# Reading the interface between a nanobody and ribonuclease VapC

The surface this nanobody covered on ribonuclease VapC, from Alphaproteobacteria, was mostly helical, with a hydrophobic patch bordered by loops and charged side chains. All structures and binding changes here were computed by a prediction model, and none was measured.

Target sequence: MIVDTNVLVRAWSGDDERQALQARSQITAAERVFVSNTALCEFVWVARQIYRQKRVDIAQAIRLLIADERIIVDRPAIEEGLAFLDAGGDFADGVIEFEGRKLGGDTFVTFDKRAASIIRAKGRECVLLSAD

Starting nanobody: QVQLVETGGGLVQPGGSLRLSCTASGFTFGDHAMYWVRQAPGKGLEWLSEIFPFFGHTSYADSVKGRFTISRDNAKNTLYLQMNSLQPDDTAVYFCAKEEGAWGFFVGDFDYWGQGTQVTVSS

This is the structural model for those sequences.
Amino acid sequence: MIVDTNVLVRAWSGDDERQALQARSQITAAERVFVSNTALCEFVWVARQIYRQKRVDIAQAIRLLIADERIIVDRPAIEEGLAFLDAGGDFADGVIEFEGRKLGGDTFVTFDKRAASIIRAKGRECVLLSAD
Amino acid sequence: QVQLVETGGGLVQPGGSLRLSCTASGFTFGDHAMYWVRQAPGKGLEWLSEIFPFFGHTSYADSVKGRFTISRDNAKNTLYLQMNSLQPDDTAVYFCAKEEGAWGFFVGDFDYWGQGTQVTVSS
């Protein structure tokens, strides 16, 4: 079973009791549930921008999600996204950098000072672009 | 080690009220969905209520909606079930429960529950 972002949001938030129960009932019937990098990046964006959740709370929610072996994710990618959250960065930047490295890239290019600081602290190549 | 201990059961007359408690240990209580379920004599488990971990929203089975109220006190690691307007059909062993994951994705596959507390509604 592959779940989209909205299924994750409904199960996580419980804002709509009926939809939350439907999402959970459907998932409960599955032997394995697959969650893509794209769905988790969108979930984090919704949780940050729409639900105003703190990075620490979102990171914990994701850790609790993936603690169940029936939840199948690209764990190395998600761990990079979590590391960015833990360091005060954006989850998606960690996933993007990992996916680029998996494809053979070696240098992360960004305008974001925080993202550059995080990548450089890991000993990875980074170019910080500036308008000034 | 996860432990769940239910208390507060007993004998009550029809129309009466009881408040059940569930003391939890061995996990970060506030991060997990928590459940009340019951098992009447000779019956399977019946899901009654859930309290969501992230926003504290609640949900109820139709059979108890309006009569039962789930709540939690994260500082005391304690889950509650306030049961009002009790009827003989509410006679059961009541369990608090937790799944392995926190998101409630695998409801009905409860990985941890206590020994239960007996509620008997009789004249």

Numbering runs sequentially along each chain and follows no antibody scheme. All mutations were in the binder, and each design was built from and compared with the parent, meaning the best design up to then.

## CDR2 and CDR3 around target Trp12 and Arg24

Design 1 combined F55Q and V107S. Binder Phe55 had rested against target Trp12, Ser13, Tyr51 and Gln53, while binder Val107 touched target Arg24 and made a backbone hydrogen bond to Thr28. The pair was predicted to weaken binding. No reliable pose emerged, so the loss of nonpolar surface was only a plausible cause.

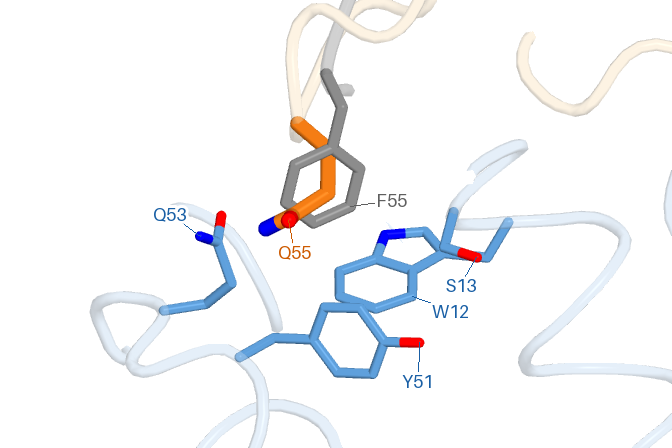
F55Q beside target Trp12, Ser13, Tyr51 and Gln53, with the old side chain gray, the new one orange and target residues blue. These views use one predicted model apiece and draw its polar contacts as dashes; the description keeps to bonds found in a majority of the models.

Design 2 carried F52E and W103M. Binder Phe52 had touched target Gly14 and Arg24, and binder Trp103 sat in a pocket of target Leu8, Trp12, Phe43, Ala61, Leu64 and Leu65. It came out behind in the prediction, with an uncertain placement. Methionine may have underfilled the pocket, although the glutamate could also have mattered.

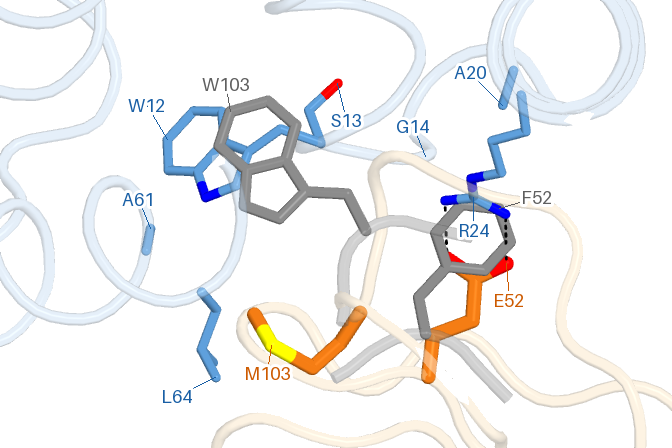
W103M and F52E with target Trp12, Gly14, Arg24, Ala61 and Leu64.

In design 3, F54N replaced a ring lying on target Trp12 and Ala61, and G104A enlarged a glycine that grazed target Arg24. The modelled interaction got weaker. Without a trustworthy pose, lost aromatic packing and a strained CDR3 both remained possible.

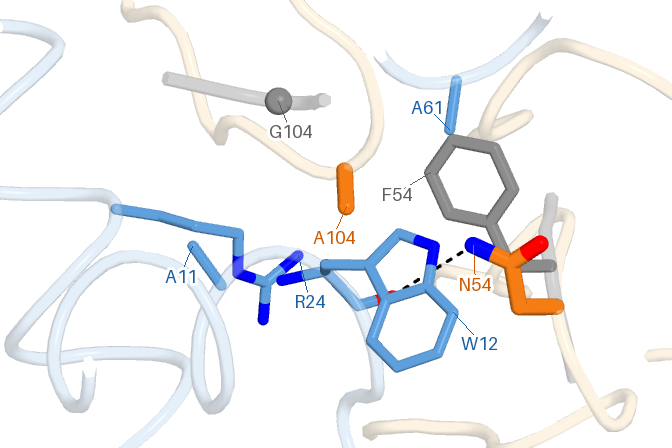
F54N and G104A near target Ala11, Trp12, Arg24 and Ala61.

Design 4 made V107Y alone, at the valine that met target Arg24 and Thr28. It was predicted to bind much more tightly and became the parent. The tyrosine stayed on target Arg24 but lacked the backbone bond to Thr28, and binder Glu100 gained a salt bridge to target Arg70. These changes did not readily explain so large a gain.

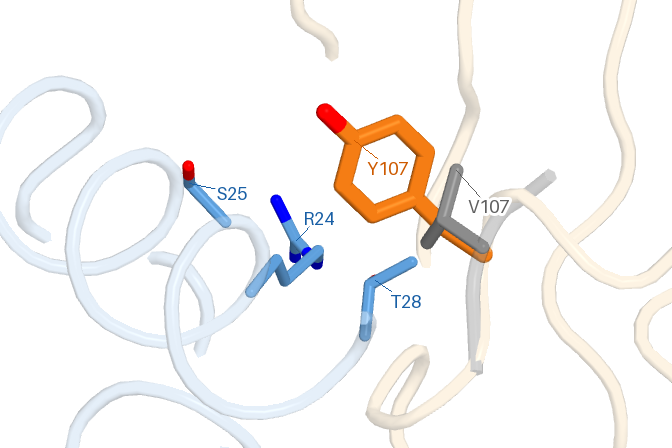
V107Y beside target Arg24, Ser25 and Thr28.

## The edges at target Asp68 and Ser13

Design 5 paired F55V, at the ring beside target Trp12 and Tyr51, with F106Y. Binder Phe106 had contacted target Ile27, Val33, Asp68, Arg70 and Ile71. The prediction put this design ahead, and both mutations were kept. Binder Tyr106 hydrogen-bonded to target Asp68, and binder Val55 retained the old contacts except target Gln53, though the salt bridge to target Arg70 disappeared. A hydroxyl probably suited that charged edge, but neither mutation was tested alone.

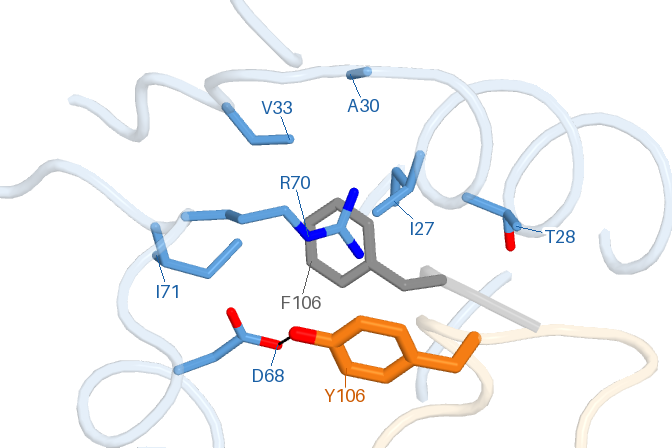
F106Y with target Ile27, Val33, Asp68, Arg70 and Ile71.

Design 6 introduced H32Y and F52N. Binder His32 had no consistent partner, while binder Phe52 lay against target Ser13, Gly14 and Arg24. The combination was predicted to be advantageous and became the parent. Binder Asn52 hydrogen-bonded to the backbone of target Trp12 and Ser13, whereas binder Tyr32 only brushed target Leu64. Matching an amide to exposed backbone may have helped, though the credit could not be divided.

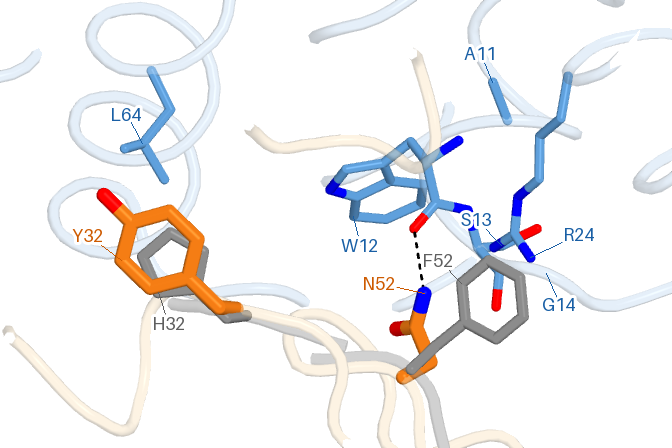
F52N and H32Y with target Trp12, Ser13, Gly14, Arg24 and Leu64.

## The hydrophobic patch and its neighbouring loop

Design 7 joined H57N to W103L. Binder His57 had lain along target Gly14, Asp15 and Glu17, hydrogen-bonding to Gly14 and Glu17. Binder Trp103 filled its pocket and bonded to the backbone of target Ala61. Predicted binding fell sharply, and the model found no convincing pose. Leucine, like methionine, lacks the indole's breadth and its NH donor, a likely but unisolated cause.

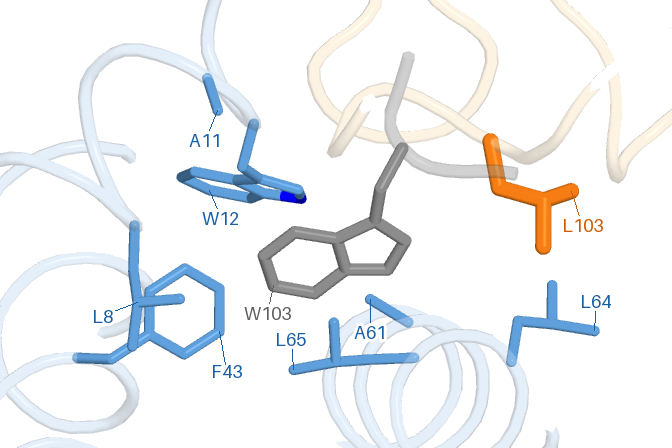
W103L among target Leu8, Trp12, Phe43, Ala61 and Leu65.

In design 8, N52R replaced the amide bonded to target Trp12 and Ser13, and F105I replaced a ring on target Ile27, Leu65 and Ile71. The pair was predicted to be tolerated, with little change, and the parent stayed. Binder Ile105 kept contact with target Ile27 and Ile71 and backbone bonds to Thr28 and Arg70. Binder Arg52 leaned on target Arg24 despite their like charges, so that packing perhaps offset its lost hydrogen bonds.

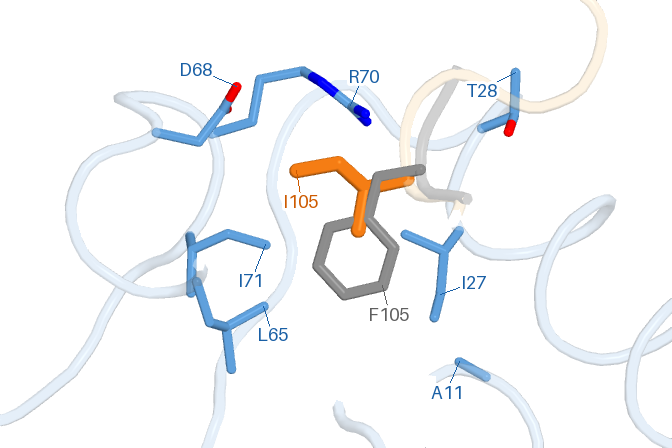
F105I with target Ile27, Thr28, Leu65, Arg70 and Ile71.

Design 9 brought V55I and the reversion Y107V. Binder Val55 had touched target Trp12, Ser13 and Tyr51, and binder Tyr107 by then touched target Leu21, Arg24 and Thr28. The modelled interaction got stronger, making this the parent. Binder Ile55 additionally reached target Asp15, and binder Val107 fitted against target Arg24 and Thr28. Isoleucine may have filled its site better, and the earlier advantage of tyrosine may have depended on the surrounding sequence.

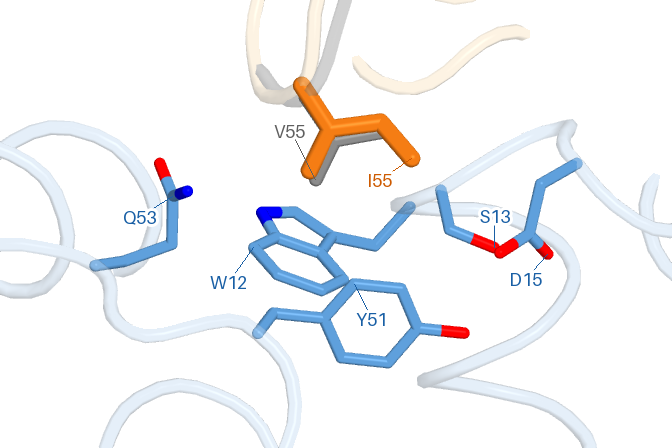
V55I beside target Trp12, Ser13, Asp15 and Tyr51.

## Target Tyr51 and the helix carrying Thr28

Design 10 changed those same positions and their contacts with I55F and V107S. It came out far behind in the prediction. The phenylalanine traded target Asp15 for Gln53, while the serine lost target Arg24 and the backbone bond to Thr28. Serine was probably too small here, which would also fit design 1, but the ring may have shared the blame.

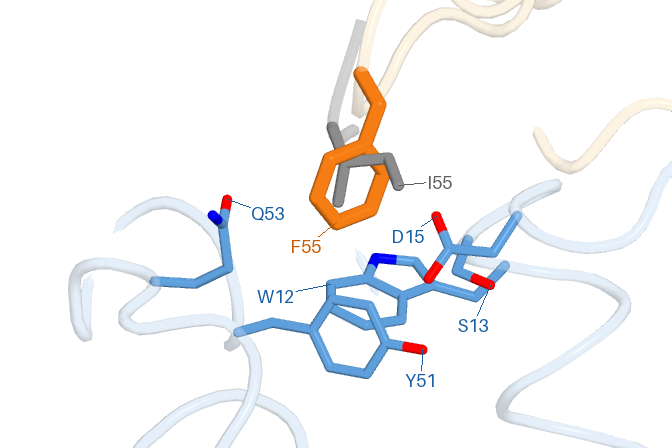
I55F with target Trp12, Ser13, Asp15, Tyr51 and Gln53.

Design 11 put A102F where alanine touched target Leu64, and V107M where valine touched target Arg24 and Thr28. It was predicted to bind more weakly. The phenylalanine found no new partner, while the methionine spread to target Leu21 and Ser25. CDR1 lost packing against target Gln60 and Leu64, perhaps crowded by the new ring.

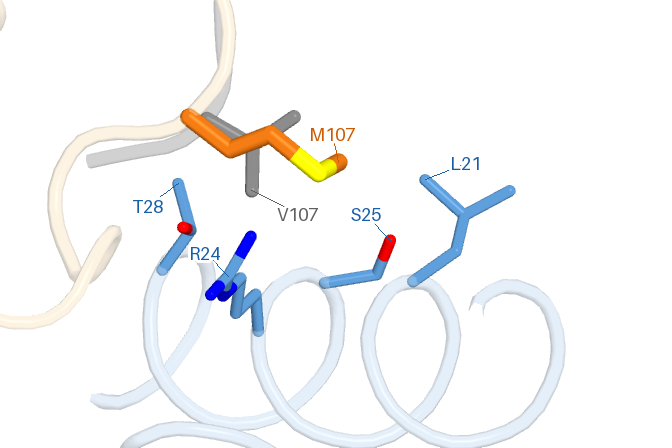
V107M along target Leu21, Arg24, Ser25 and Thr28.

Design 12 carried I55Y and H57R, at residues that together covered target Trp12 through Asp15, Glu17 and Tyr51. This was predicted to be very damaging. The tyrosine lost target Trp12 and Asp15, and the arginine gave up the histidine's hydrogen bonds while approaching target Arg24. Poorer fit and charge repulsion could both have contributed.

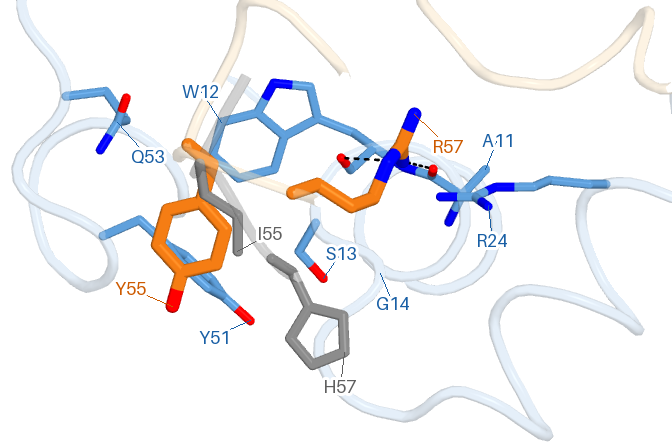
H57R and I55Y near target Trp12, Ser13, Gly14, Arg24 and Tyr51.

## The polar rim, from target Gln60 to Glu17

Design 13 combined D31Y and G104K. Binder Asp31 had hydrogen-bonded to target Gln60 and touched Leu64, while binder Gly104 skimmed target Arg24 and Thr28. The modelled interaction became much weaker. The tyrosine kept the packing without the hydrogen bond, and the lysine met target Thr28. The missing bond or lost glycine flexibility may have been responsible.

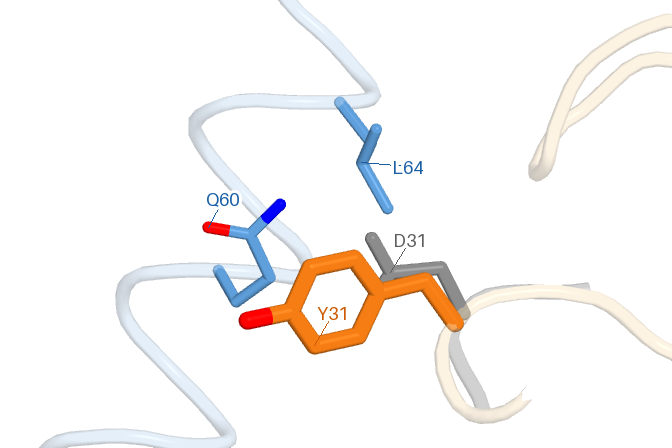
D31Y beside target Gln60 and Leu64.

In design 14, N52L replaced the partner of the target Trp12 and Ser13 backbone, and F105Y altered the ring on target Ile27, Leu65 and Ile71. Together they were predicted to weaken binding greatly. The leucine, unable to make those bonds, touched target Arg24. The tyrosine bonded to target Asp68 but left Leu65 and Ile71, suggesting that a hydroxyl suited this nonpolar site poorly.

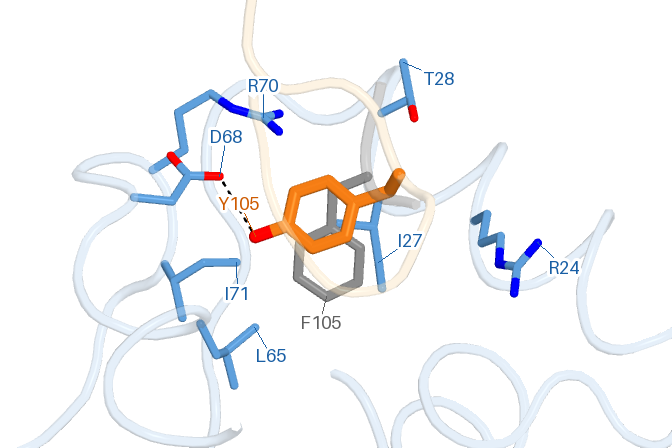
F105Y with target Arg24, Ile27, Leu65, Asp68 and Ile71.

Design 15 made Y32E, at the tyrosine now resting on target Leu64, and I55F, at the isoleucine contacting target Trp12, Ser13, Asp15 and Tyr51. The prediction placed it far behind, with no dependable pose. A charge beside leucine may have been costly, as may the bulkier ring.

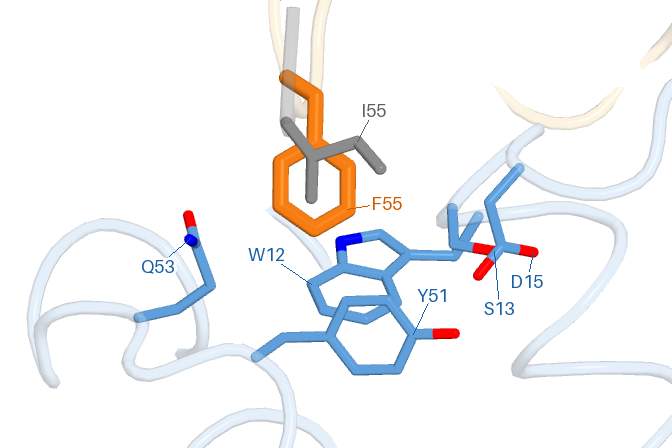
I55F near target Trp12, Asp15, Tyr51 and Gln53.

Design 16 changed only the asparagine bonded to target Trp12 and Ser13, through N52S. It was predicted to bind far more weakly. The serine scarcely reached target Ser13, and binder Phe54 lost contact with target Leu64. Though polar, serine was probably too short to make asparagine's bonds or to offer packing in their place.

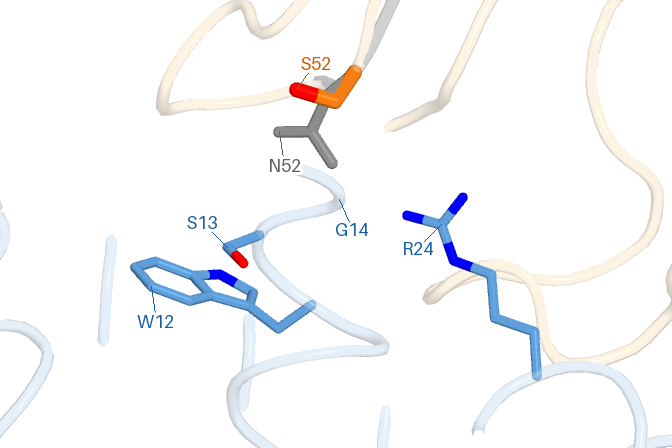
N52S with target Trp12, Ser13, Gly14 and Arg24.

Design 17 made S59T, at a serine lying against target Glu17. Predicted binding was essentially unchanged, and the parent was retained. Threonine kept the same contact, so its extra methyl apparently added little.

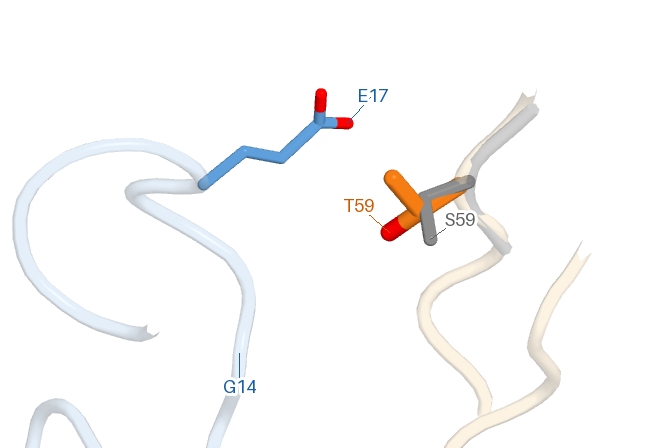
S59T beside target Gly14 and Glu17.

## The interface as a whole

Design 9 was the best overall, far ahead of the start in the prediction and with a confidently modelled interface. Its net mutations were H32Y, F52N, F55I and F106Y.

Final nanobody: QVQLVETGGGLVQPGGSLRLSCTASGFTFGDYAMYWVRQAPGKGLEWLSEINPFIGHTSYADSVKGRFTISRDNAKNTLYLQMNSLQPDDTAVYFCAKEEGAWGFYVGDFDYWGQGTQVTVSS

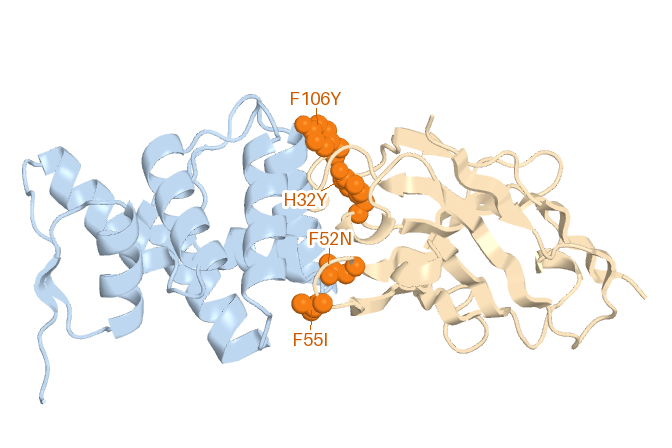
The final complex, with the target pale blue, the binder pale orange and side chains differing from the start as orange spheres.

The predictions favored a hydrophobic centre, with binder Trp103 in the pocket, Phe54 alongside it and a nonpolar residue at 105. Around that, they favored a branched aliphatic side chain at binder position 55 and, depending on context, valine or tyrosine at 107. At the rim they preferred hydrogen bonders with the reach to meet a partner: binder Asn52 for the target backbone, binder His57 for target Glu17, binder Asp31 for target Gln60 and binder Tyr106 for target Asp68.

The clearest thing to avoid in the binder was serine at 52, which was tested alone. Less certainly, since they came in pairs, the predictions disfavored smaller residues at 103, replacing Gly104, tyrosine at 105, serine at 107, arginine at 57 and a return to an aromatic ring at 55.